User: The target, a DUF4258 domain-containing protein from Oceanobacillus, has this sequence: MATIMECKHVKECKRKAEIWQENQEKYSAIGQHELDDFLELYDDKKAAIKMDQHFEKRCVERAISTSDVTSILEFGWVIERNETLGNVSVVLLGFTGKPYKPLHVVYHIVSERKWVAVTAYRPISQPWKWSKNYDKRICFCVKDGEL

The starting design, a 72-residue minibinder, has this one: QDLMEQMAEIQQLARQFDNAGDDPDDDEIFENAMSRIRAFLRRYPDDGDSRALQFVERLEKRLRRRYRRRRR

Modelled complex:
């Protein structure tokens, strides 16, 4: 099964990226306010994140520690916010490791006091999908090649 | 210097402060992080990406709040 290593639909992805980036300027700002509010409660131990066994297993497979995941929550920022059928997710970007490398972590916002870690991945594994700073999605081709 | 490298350096210093806990050296670690943040904010271009600026400003406020809670 072939894994894509480049954008296969350049014109379509360019059009989608322009619309996507315009929308995410607004939506990610909403998500950033939600993160800031969550962190105030989190720092006071009045809010928490949840990492289930499936999430933790995928992190082990990708050599991503739970310490990396919490570091992105605490010191990263929101680059995307998506809402589908009332379910809100945010993508956070930050840096972990030595030397520090970009890491994306996706959270579902269950409530103002509970966020659930959904997935974590290193965007440098798919560099054609992201802008130079790994903060803007530029390719929307099917089969993202998470493996 | 690349923007991502600057933000990574700032996050590294913030994480070092957070990991220090109640260590007596946390005053120096905090001041190092704040000095680096101030340098970033002073030199950040007026036409630069506003999200990076807002992120660093929010991180500054959050670190100050956490530092004040730890002070004796």
């Amino acid at each position: 099964m072939a894994t894509i290593m480049e954008c296969k639909h350049v014109k379509e992805c360019k059009r989608k990226a322009e619309i996507w980036q315009e929308n995410q300027e607004k939506y990610s700002a909403i998500g950033q306010h939600e993160l800031d509010d969550f962190l105030e409660l989190y720092d006071d131990k009045k809010a928490a994140i949840k990492m289930d066994q499936h999430f933790e297993k995928r992190c082990v497979e990708r050599a991503i520690s739970t310490s990396d995941v919490t570091s992105i929550l605490e010191f990263g920022w929101v680059i995307e916010r998506n809402e589908t059928l009332g379910n809100v997710s945010v993508v956070l970007l930050g840096f972990t490791g030595k030397p520090y490398k970009p890491l994306h972590v996706v959270y579902h916002i269950v409530s103002e006091r509970k966020w659930v870690a959904v997935t974590a991945y290193r965007p440098i594994s798919q560099p054609w999908k992201w802008s130079k700073n790994y903060d803007k999605r530029i390719c929307f081709c099917v089969k993202d090649g998470e493996l | 210097q690349d923007l991502m490298e600057q933000m990574a350096e700032i996050q590294q210093l913030a994480r070092q402060f957070d990991n220090a806990g109640d260590d007596p050296d946390d005053d120096e670690i905090f001041e190092n992080a704040m000095s680096r943040i101030r340098a970033f904010l002073r030199r950040y271009p007026d036409d630069g990406d506003s999200r990076a600026l807002q992120f660093v400003e929010r991180l500054e406020k959050r670190l100050r709040r956490r530092y004040r809670r730890r002070r004796r």

Where do they meet?

Advisor: The binder's first and third helices lie across a patch formed by target Phe75, Trp77, Phe95 and Tyr100. The third helix also brings arginines alongside target Asp36, Glu40, Asp43 and Asp44. All structures and outcomes here are computed, not measured, and real binding may differ.

User: The opening round edits the binder with methionine in place of Ala14 and Asp49, glutamate in place of Arg66 and tyrosine in place of Arg69. Is binding enhanced?

Advisor: No, it is predicted to be greatly diminished, with no reliable pose. Binder Ala14 originally touches target Phe75, Asp49 lies near the like-charged target Asp135, and the arginines pair with target Asp43 and Asp44. Losing those salt bridges plausibly hurts, but no edit is isolated. The starting design remains the working design.

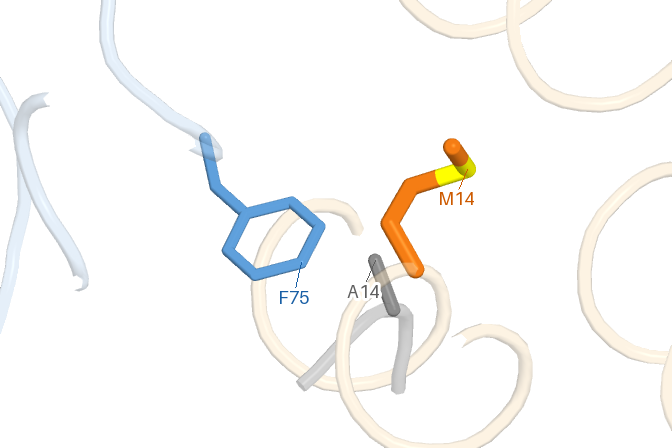
Methionine in place of binder Ala14 near target Phe75, with the old side chain gray, the new one orange and target residues blue. In every panel, a dashed line is a polar contact in that particular model; a bond that most other predictions lack is treated as absent in the text.

User: Would lysine in place of Arg15 and alanine in place of Phe55 bind weaker or stronger?

Advisor: Stronger, the model suggests, and both carry forward. Lysine keeps the arginine's contact with target Phe75. Alanine retains target Trp77 but gives up Phe75 and Gly76, while binder Met4 gains target Pro102 and Tyr134. Less bulk may let the helices settle differently, though either edit could be responsible.

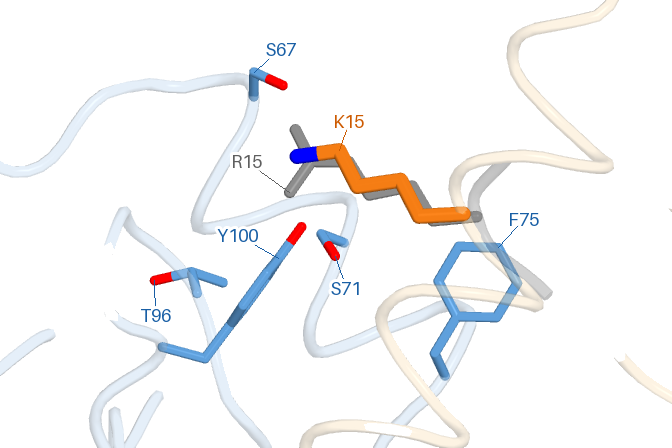
Lysine in place of binder Arg15, with target Ser71, Phe75 and Tyr100.

User: Are tyrosine in place of Gln12 and leucine in place of Arg62 harmful or helpful?

Advisor: Neither, by prediction, so the working design stands. Tyrosine lies against target Tyr100 as glutamine does. Leucine touches target Asp43 and Phe75 but forfeits the arginine's salt bridge to Asp43 and hydrogen bond to the Glu74 backbone. Binder Arg65 and Arg66 find new acidic partners, perhaps compensating.

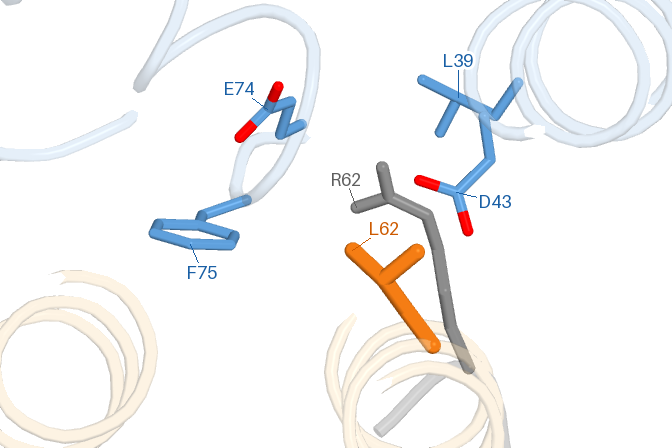
Leucine in place of binder Arg62, with target Leu39, Asp43, Glu74 and Phe75.

User: What do glutamate in place of Arg51 and tyrosine in place of Arg62 do to the strength of the complex?

Advisor: They are predicted to weaken it, leaving no dependable pose. Binder Arg51 donates a hydrogen bond to the backbone of target Ile79, which glutamate cannot do. Tyrosine cannot keep the salt bridge to target Asp43, but the last round tolerates that loss, so suspicion falls on the charge reversal or the ring's bulk.

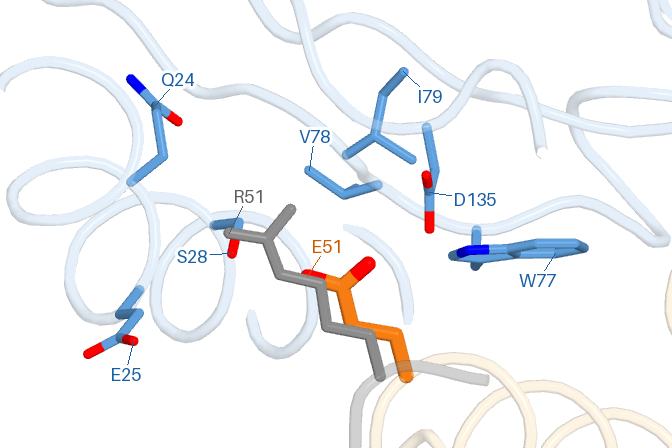
Glutamate in place of binder Arg51, with target Glu25, Ser28, Trp77 and Ile79.

User: Take tyrosine in place of Gln12 and leucine in place of Arg62 again, with threonine in place of Asp18 and proline in place of Ala52. Is that a gain in affinity?

Advisor: Yes, predicted affinity improves, and all four join the working design. Binder Tyr12 meets target Tyr100, and Leu62 meets target Asp43. Since that pair alone is neutral, the other edits seem to make the difference. Threonine only grazes the target but removes a negative charge beside target Glu74, which binder Arg66 now bridges. Position 52 makes no lasting contact before or after, so relief of repulsion is the likelier explanation.

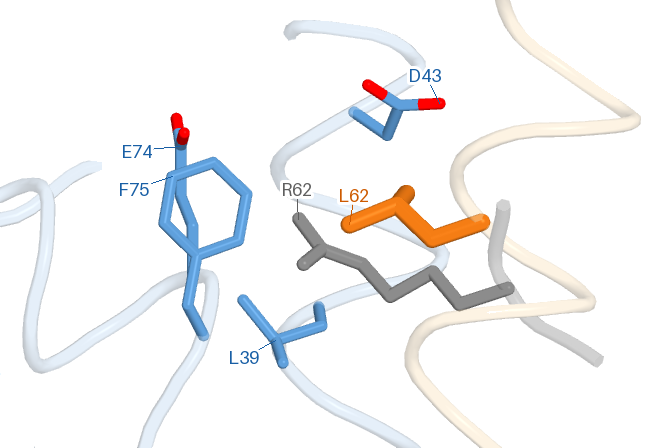
Leucine in place of binder Arg62, beside target Asp43 and Glu74.

User: Classify aspartate in place of Met7 with proline in place of Leu59: affinity-enhancing, affinity-reducing or neutral?

Advisor: Strongly affinity-reducing in the model, which cannot place the binder with confidence. Binder Met7 rests on target Trp77 and Phe95, and Leu59 on target Phe75. Aspartate would bury a charge against aromatic rings, and proline in mid-helix would disrupt backbone hydrogen bonding. Either could suffice.

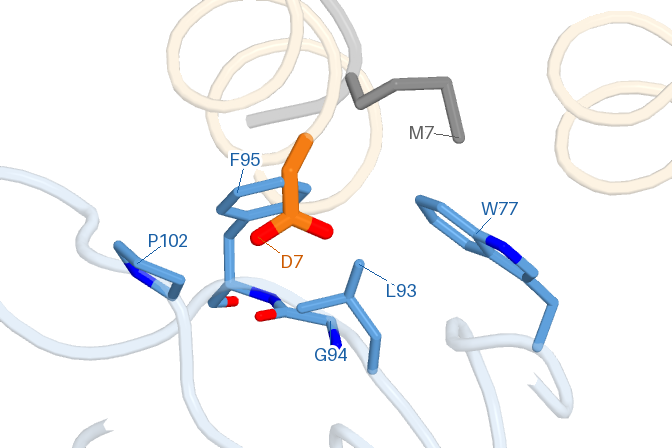
Aspartate in place of binder Met7, laid onto the earlier design's pose, with target Trp77 and Phe95.

User: Is binding enhanced by glutamate in place of Arg66 on its own?

Advisor: No, expected binding is sharply diminished. The arginine bridges target Asp43 and Glu74, whereas glutamate holds no stable contact, and binder Arg58 also loses its salt bridge to target Asp36. This lone edit suggests that a negative charge is repelled here, which may also explain part of the opening round.

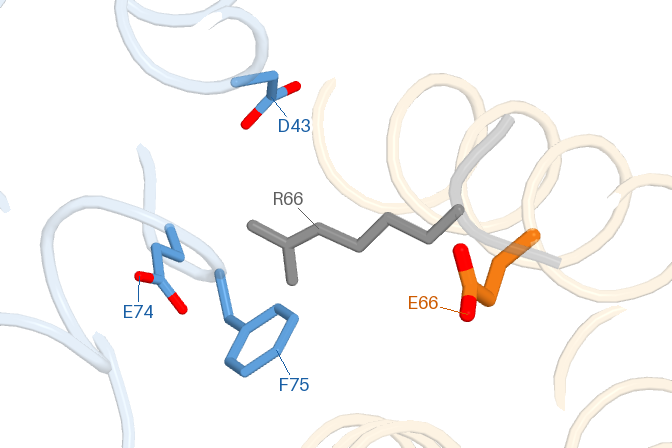
Glutamate in place of binder Arg66, with target Asp43, Glu74 and Phe75.

User: Next come glutamate in place of Met4, threonine in place of Met7, alanine in place of Arg65 and tyrosine in place of Arg69. Weaker or stronger?

Advisor: Much weaker, the prediction says, and no pose is convincing. The methionines cover target Trp77, Phe95 and Asn133, while the arginines pair with target Asp43 and Asp44. The edits remove both hydrophobic packing and charge pairing, so their shares cannot be separated.

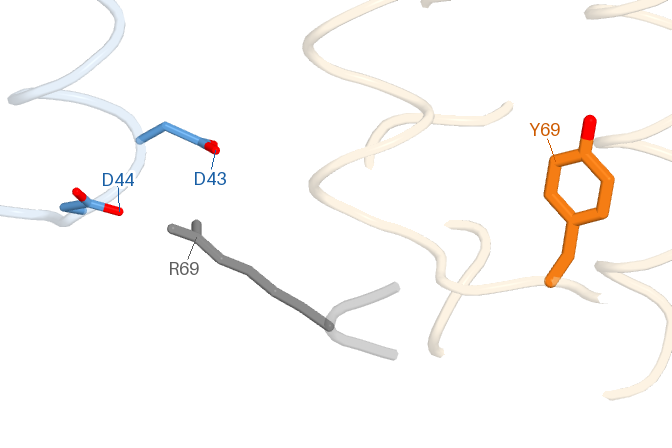
Tyrosine in place of binder Arg69, laid onto the earlier design's pose, with target Asp43 and Asp44.

User: Are arginine in place of Ala14, leucine in place of Asp49 and Pro52, and tyrosine in place of Arg51 harmful or helpful?

Advisor: Very harmful, as modelled, with the pose left uncertain. Arginine may crowd target Phe75, where alanine fits, and tyrosine probably cannot reproduce binder Arg51's hydrogen bonds to target Ser28 and the Ile79 backbone. Binder Pro52 has no steady contact to lose, and any benefit of removing the acid near target Asp135 is hidden.

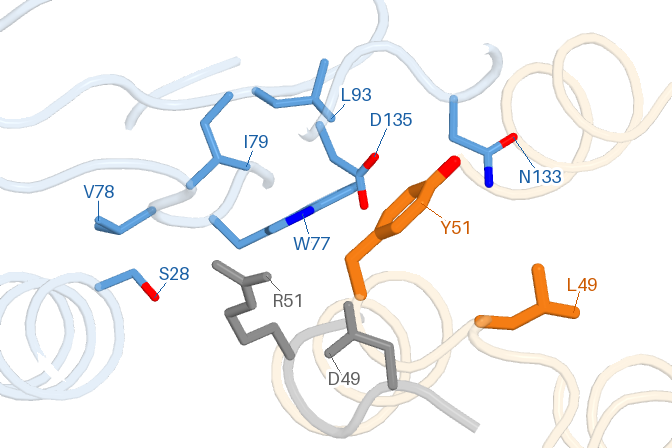
Tyrosine in place of binder Arg51 and leucine in place of Asp49, with target Ser28, Ile79 and Asp135.

User: What do phenylalanine in place of Leu3, arginine in place of Ala8 and leucine in place of Gln11 do to the complex?

Advisor: They weaken it greatly in the prediction, and no trustworthy pose remains. Binder Gln11 hydrogen-bonds to the backbone of target Phe75 and Phe95, which leucine's side chain cannot do. Arginine may not fit where Ala8 meets target Phe95 and Tyr100. Binder Leu3 has no consistent contact at this stage.

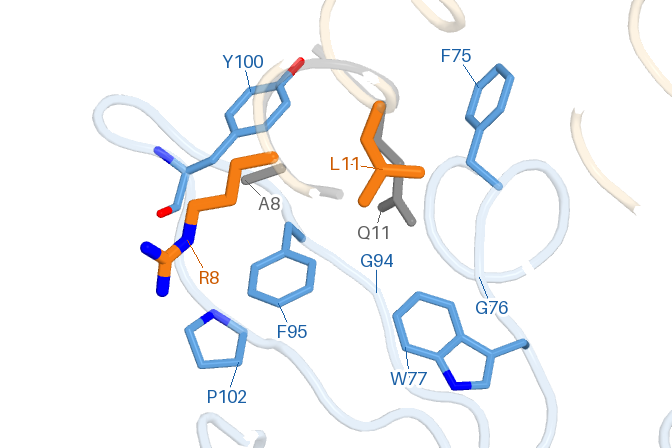
Leucine in place of binder Gln11 and arginine in place of Ala8, with target Phe75, Phe95 and Tyr100.

User: Is glycine in place of Ala8 a gain-of-affinity edit?

Advisor: Yes, computed affinity improves, and glycine is kept. It hardly touches target Phe95 and Tyr100, on which alanine rests, but binder Glu9 gains a hydrogen bond to target Tyr100, and Asp49 a salt bridge to target Lys136. Glycine usually destabilizes helices, yet removing the methyl group may allow a better fit here.

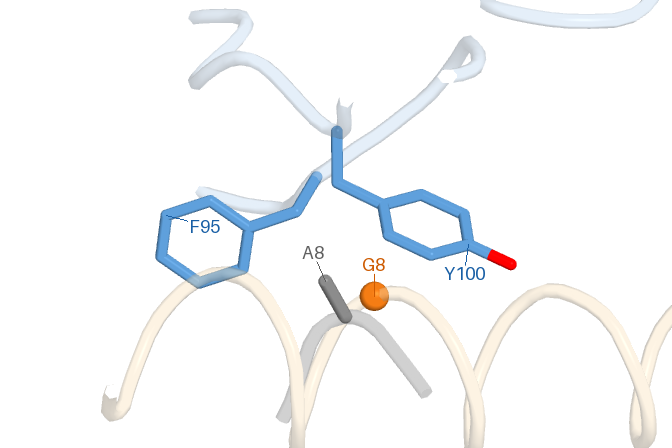
Glycine in place of binder Ala8, with target Phe95 and Tyr100.

User: How would you classify serine in place of Thr18 with lysine in place of Arg65?

Advisor: Affinity-reducing, by prediction. Serine skims target Phe75 and loses threonine's faint contact with Glu74. Lysine keeps the salt bridges to target Asp43 and Asp44 and adds Glu40, while binder Arg58 loses a hydrogen bond to target Gln32. These contacts do not clearly explain the drop.

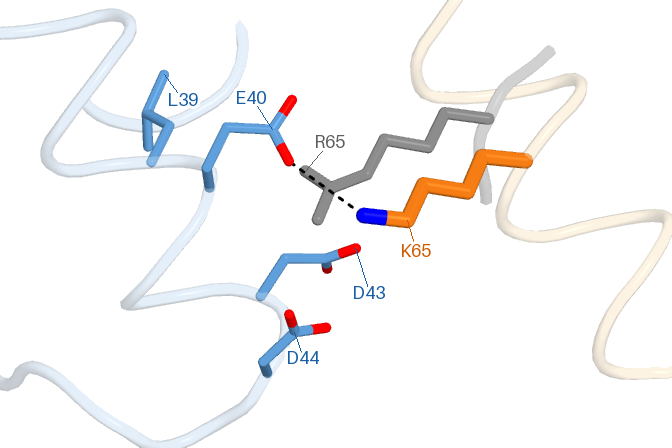
Lysine in place of binder Arg65, with target Glu40, Asp43 and Asp44.

User: Is binding enhanced by arginine in place of Glu9, proline in place of Arg51 and lysine in place of Arg65?

Advisor: No, modelled binding falls steeply. Arg9 stays against target Tyr100 but loses glutamate's hydrogen bond to it and salt bridge to target Lys98. Proline gives up the hydrogen bonds to target Ser28 and the Val78 backbone, and Lys65 only brushes the target's acids. Losing binder Arg51 is a recurring suspect, though never isolated.

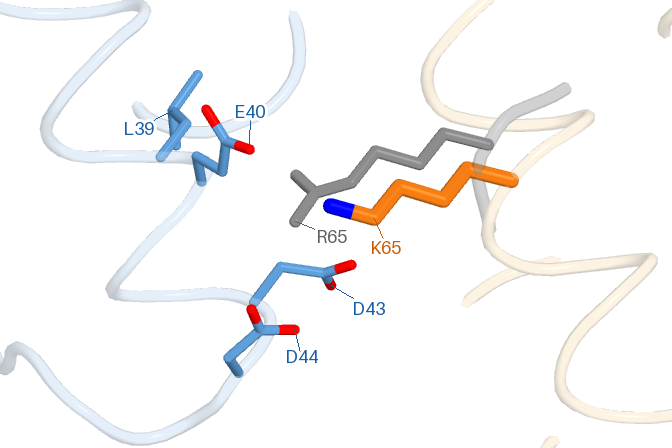
Lysine in place of binder Arg65, near target Leu39, Glu40, Asp43 and Asp44.

User: Would tyrosine in place of Gly8 bind weaker or stronger?

Advisor: Weaker, the model indicates. Tyrosine does reach target Phe95 and Tyr100, but binder Met7 loses target Phe95, Met4 loses Tyr134 and Leu3 loses Asn133. The ring seems to displace its neighbors, consistent with glycine outperforming alanine.

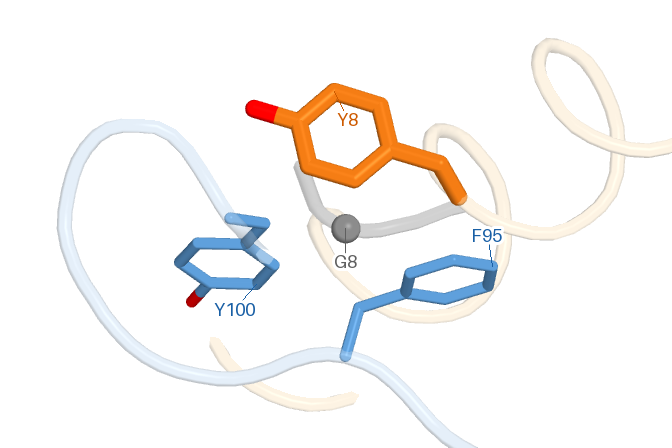
Tyrosine in place of binder Gly8, with target Phe95 and Tyr100.

User: Are arginine in place of Glu9, valine in place of Ile10 and threonine in place of Leu59 harmful or helpful?

Advisor: Helpful, as predicted, and all three are adopted. Arg9 again keeps target Tyr100 while losing the bridge to Lys98, so that bridge appears dispensable. Threonine touches target Phe75 as leucine does, and position 10 remains without steady contact. Binder Lys15 gains a hydrogen bond to target Thr70 and a salt bridge to Glu74. A small repositioning may explain the gain, but no single edit can claim it.

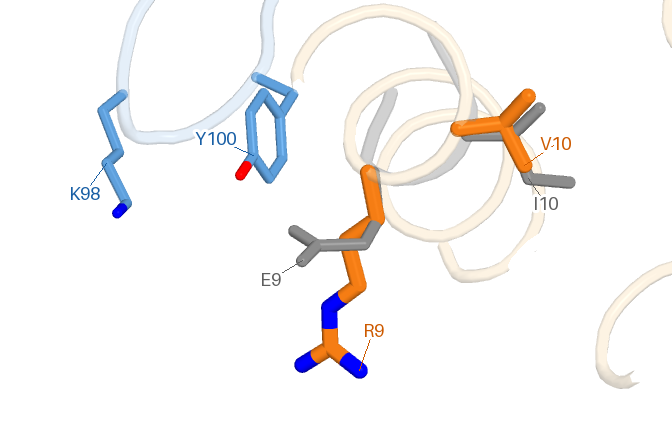
Arginine in place of binder Glu9 and valine in place of Ile10, with target Lys98 and Tyr100.

User: What do valine in place of Gln11, arginine in place of Lys15 and asparagine in place of Arg58 do to the complex?

Advisor: They are expected to weaken it severely, with no credible pose. Valine cannot make binder Gln11's hydrogen bonds to the target backbone, and uncharged asparagine cannot form Arg58's salt bridge to target Asp36. Restoring Arg15 may also disturb lysine's contacts with target Thr70 and Glu74.

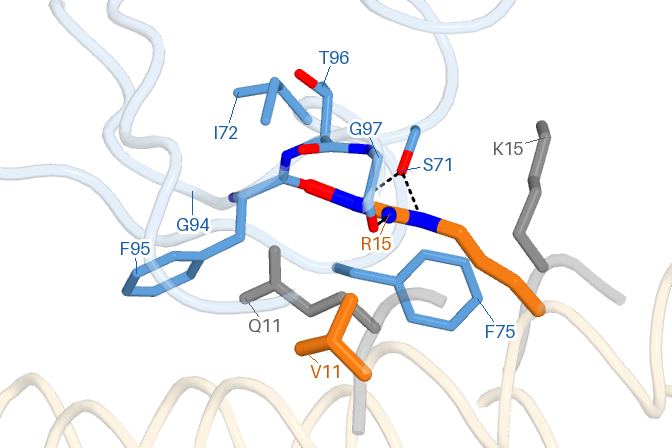
Arginine in place of binder Lys15 and valine in place of Gln11, with target Ser71, Phe75 and Phe95.

User: Do isoleucine in place of Arg51 and glutamine in place of Leu62 bring a gain in affinity?

Advisor: No, they reduce predicted affinity substantially. Isoleucine keeps target Trp77 but loses the hydrogen bonds to Ser28 and the backbone of Glu25 and Val78. Glutamine only grazes target Asp43, which leucine rests against. Packing alone may be too little at binder position 51, though glutamine could share the blame.

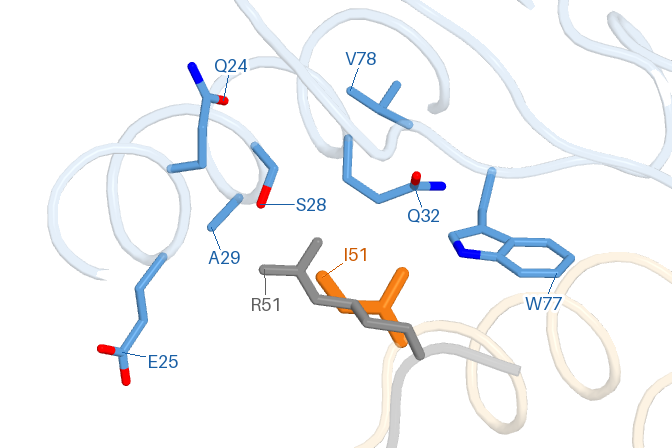
Isoleucine in place of binder Arg51, with target Glu25, Ser28, Trp77 and Val78.

User: How would you classify serine in place of Gln6 with lysine in place of Arg65?

Advisor: Affinity-enhancing in the model, and both enter the working design. Position 6 has no lasting contact either way, lysine preserves the bridges to target Asp43 and Asp44, and binder Glu5 gains target Tyr100. The contacts explain little. Lys65 also appears in two losing variants, so the accompanying edits seem to matter.

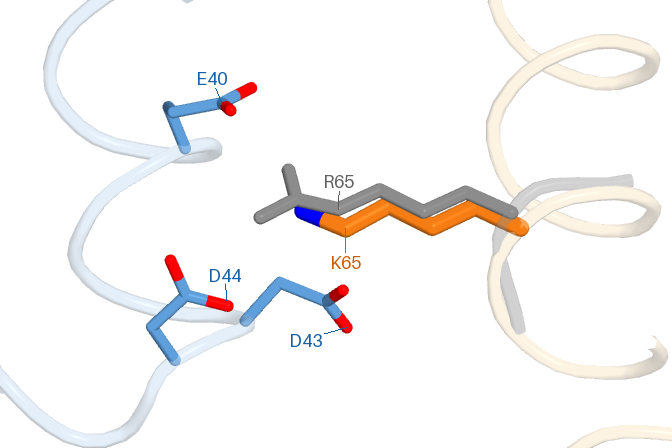
Lysine in place of binder Arg65, facing target Glu40, Asp43 and Asp44.

User: Is binding enhanced by tyrosine in place of Leu3 and glycine in place of Ala14?

Advisor: No, it is predicted to be much diminished. Leucine's contact with target Asn133 and alanine's with target Phe75 both become glancing, and binder Met4 loses target Pro102. Glycine may remove useful packing and loosen the helix, or tyrosine may fit poorly.

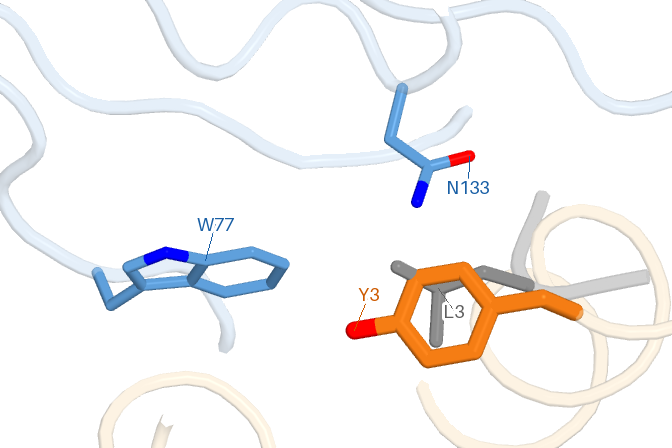
Tyrosine in place of binder Leu3, with target Trp77 and Asn133.

User: Which design comes out best overall?

Advisor: The working design that gains Ser6 and Lys65, which is predicted to bind far better than the start, with a confident interface: QDLMESMGRVQYLAKQFTNAGDDPDDDEIFENAMSRIRAFLRRYPDDGDSRPLQAVERTEKLLRKRYRRRRR

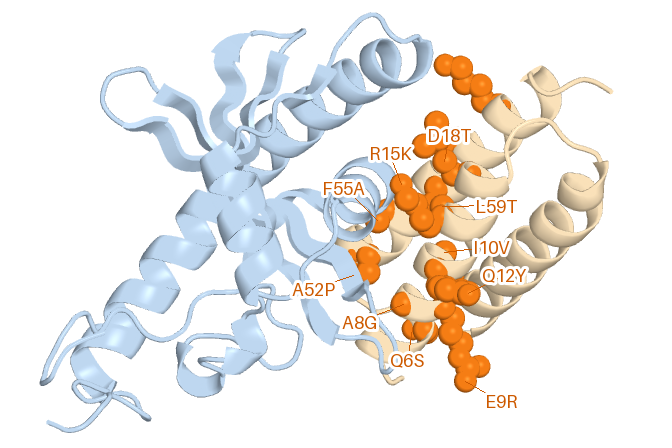
The whole final complex, target pale blue and binder pale orange, with side chains that differ from the start as orange spheres.

User: What does this target want from a binder?

Advisor: The predictions favor hydrophobic side chains at binder positions 4 and 7 against target Phe95 and Trp77, with very little bulk at 8 and alanine at 14 and 55. They favor polar groups at the edges of that patch: binder Gln11 for the backbone of target Phe75 and Phe95, Lys15 for target Thr70, and Arg51 for target Ser28 and nearby backbone. Binder positions 58, 65, 66 and 69 suit positive charges facing target Asp36, Asp43, Asp44 and Glu74, while 62 tolerates leucine.

The clearest things to avoid, each tested alone, are glutamate at 66 and a bulky ring at 8. Combined edits also argue, less firmly, against an acid at 18, polar replacements for the methionines, proline at 59, and giving up Gln11 or Arg51.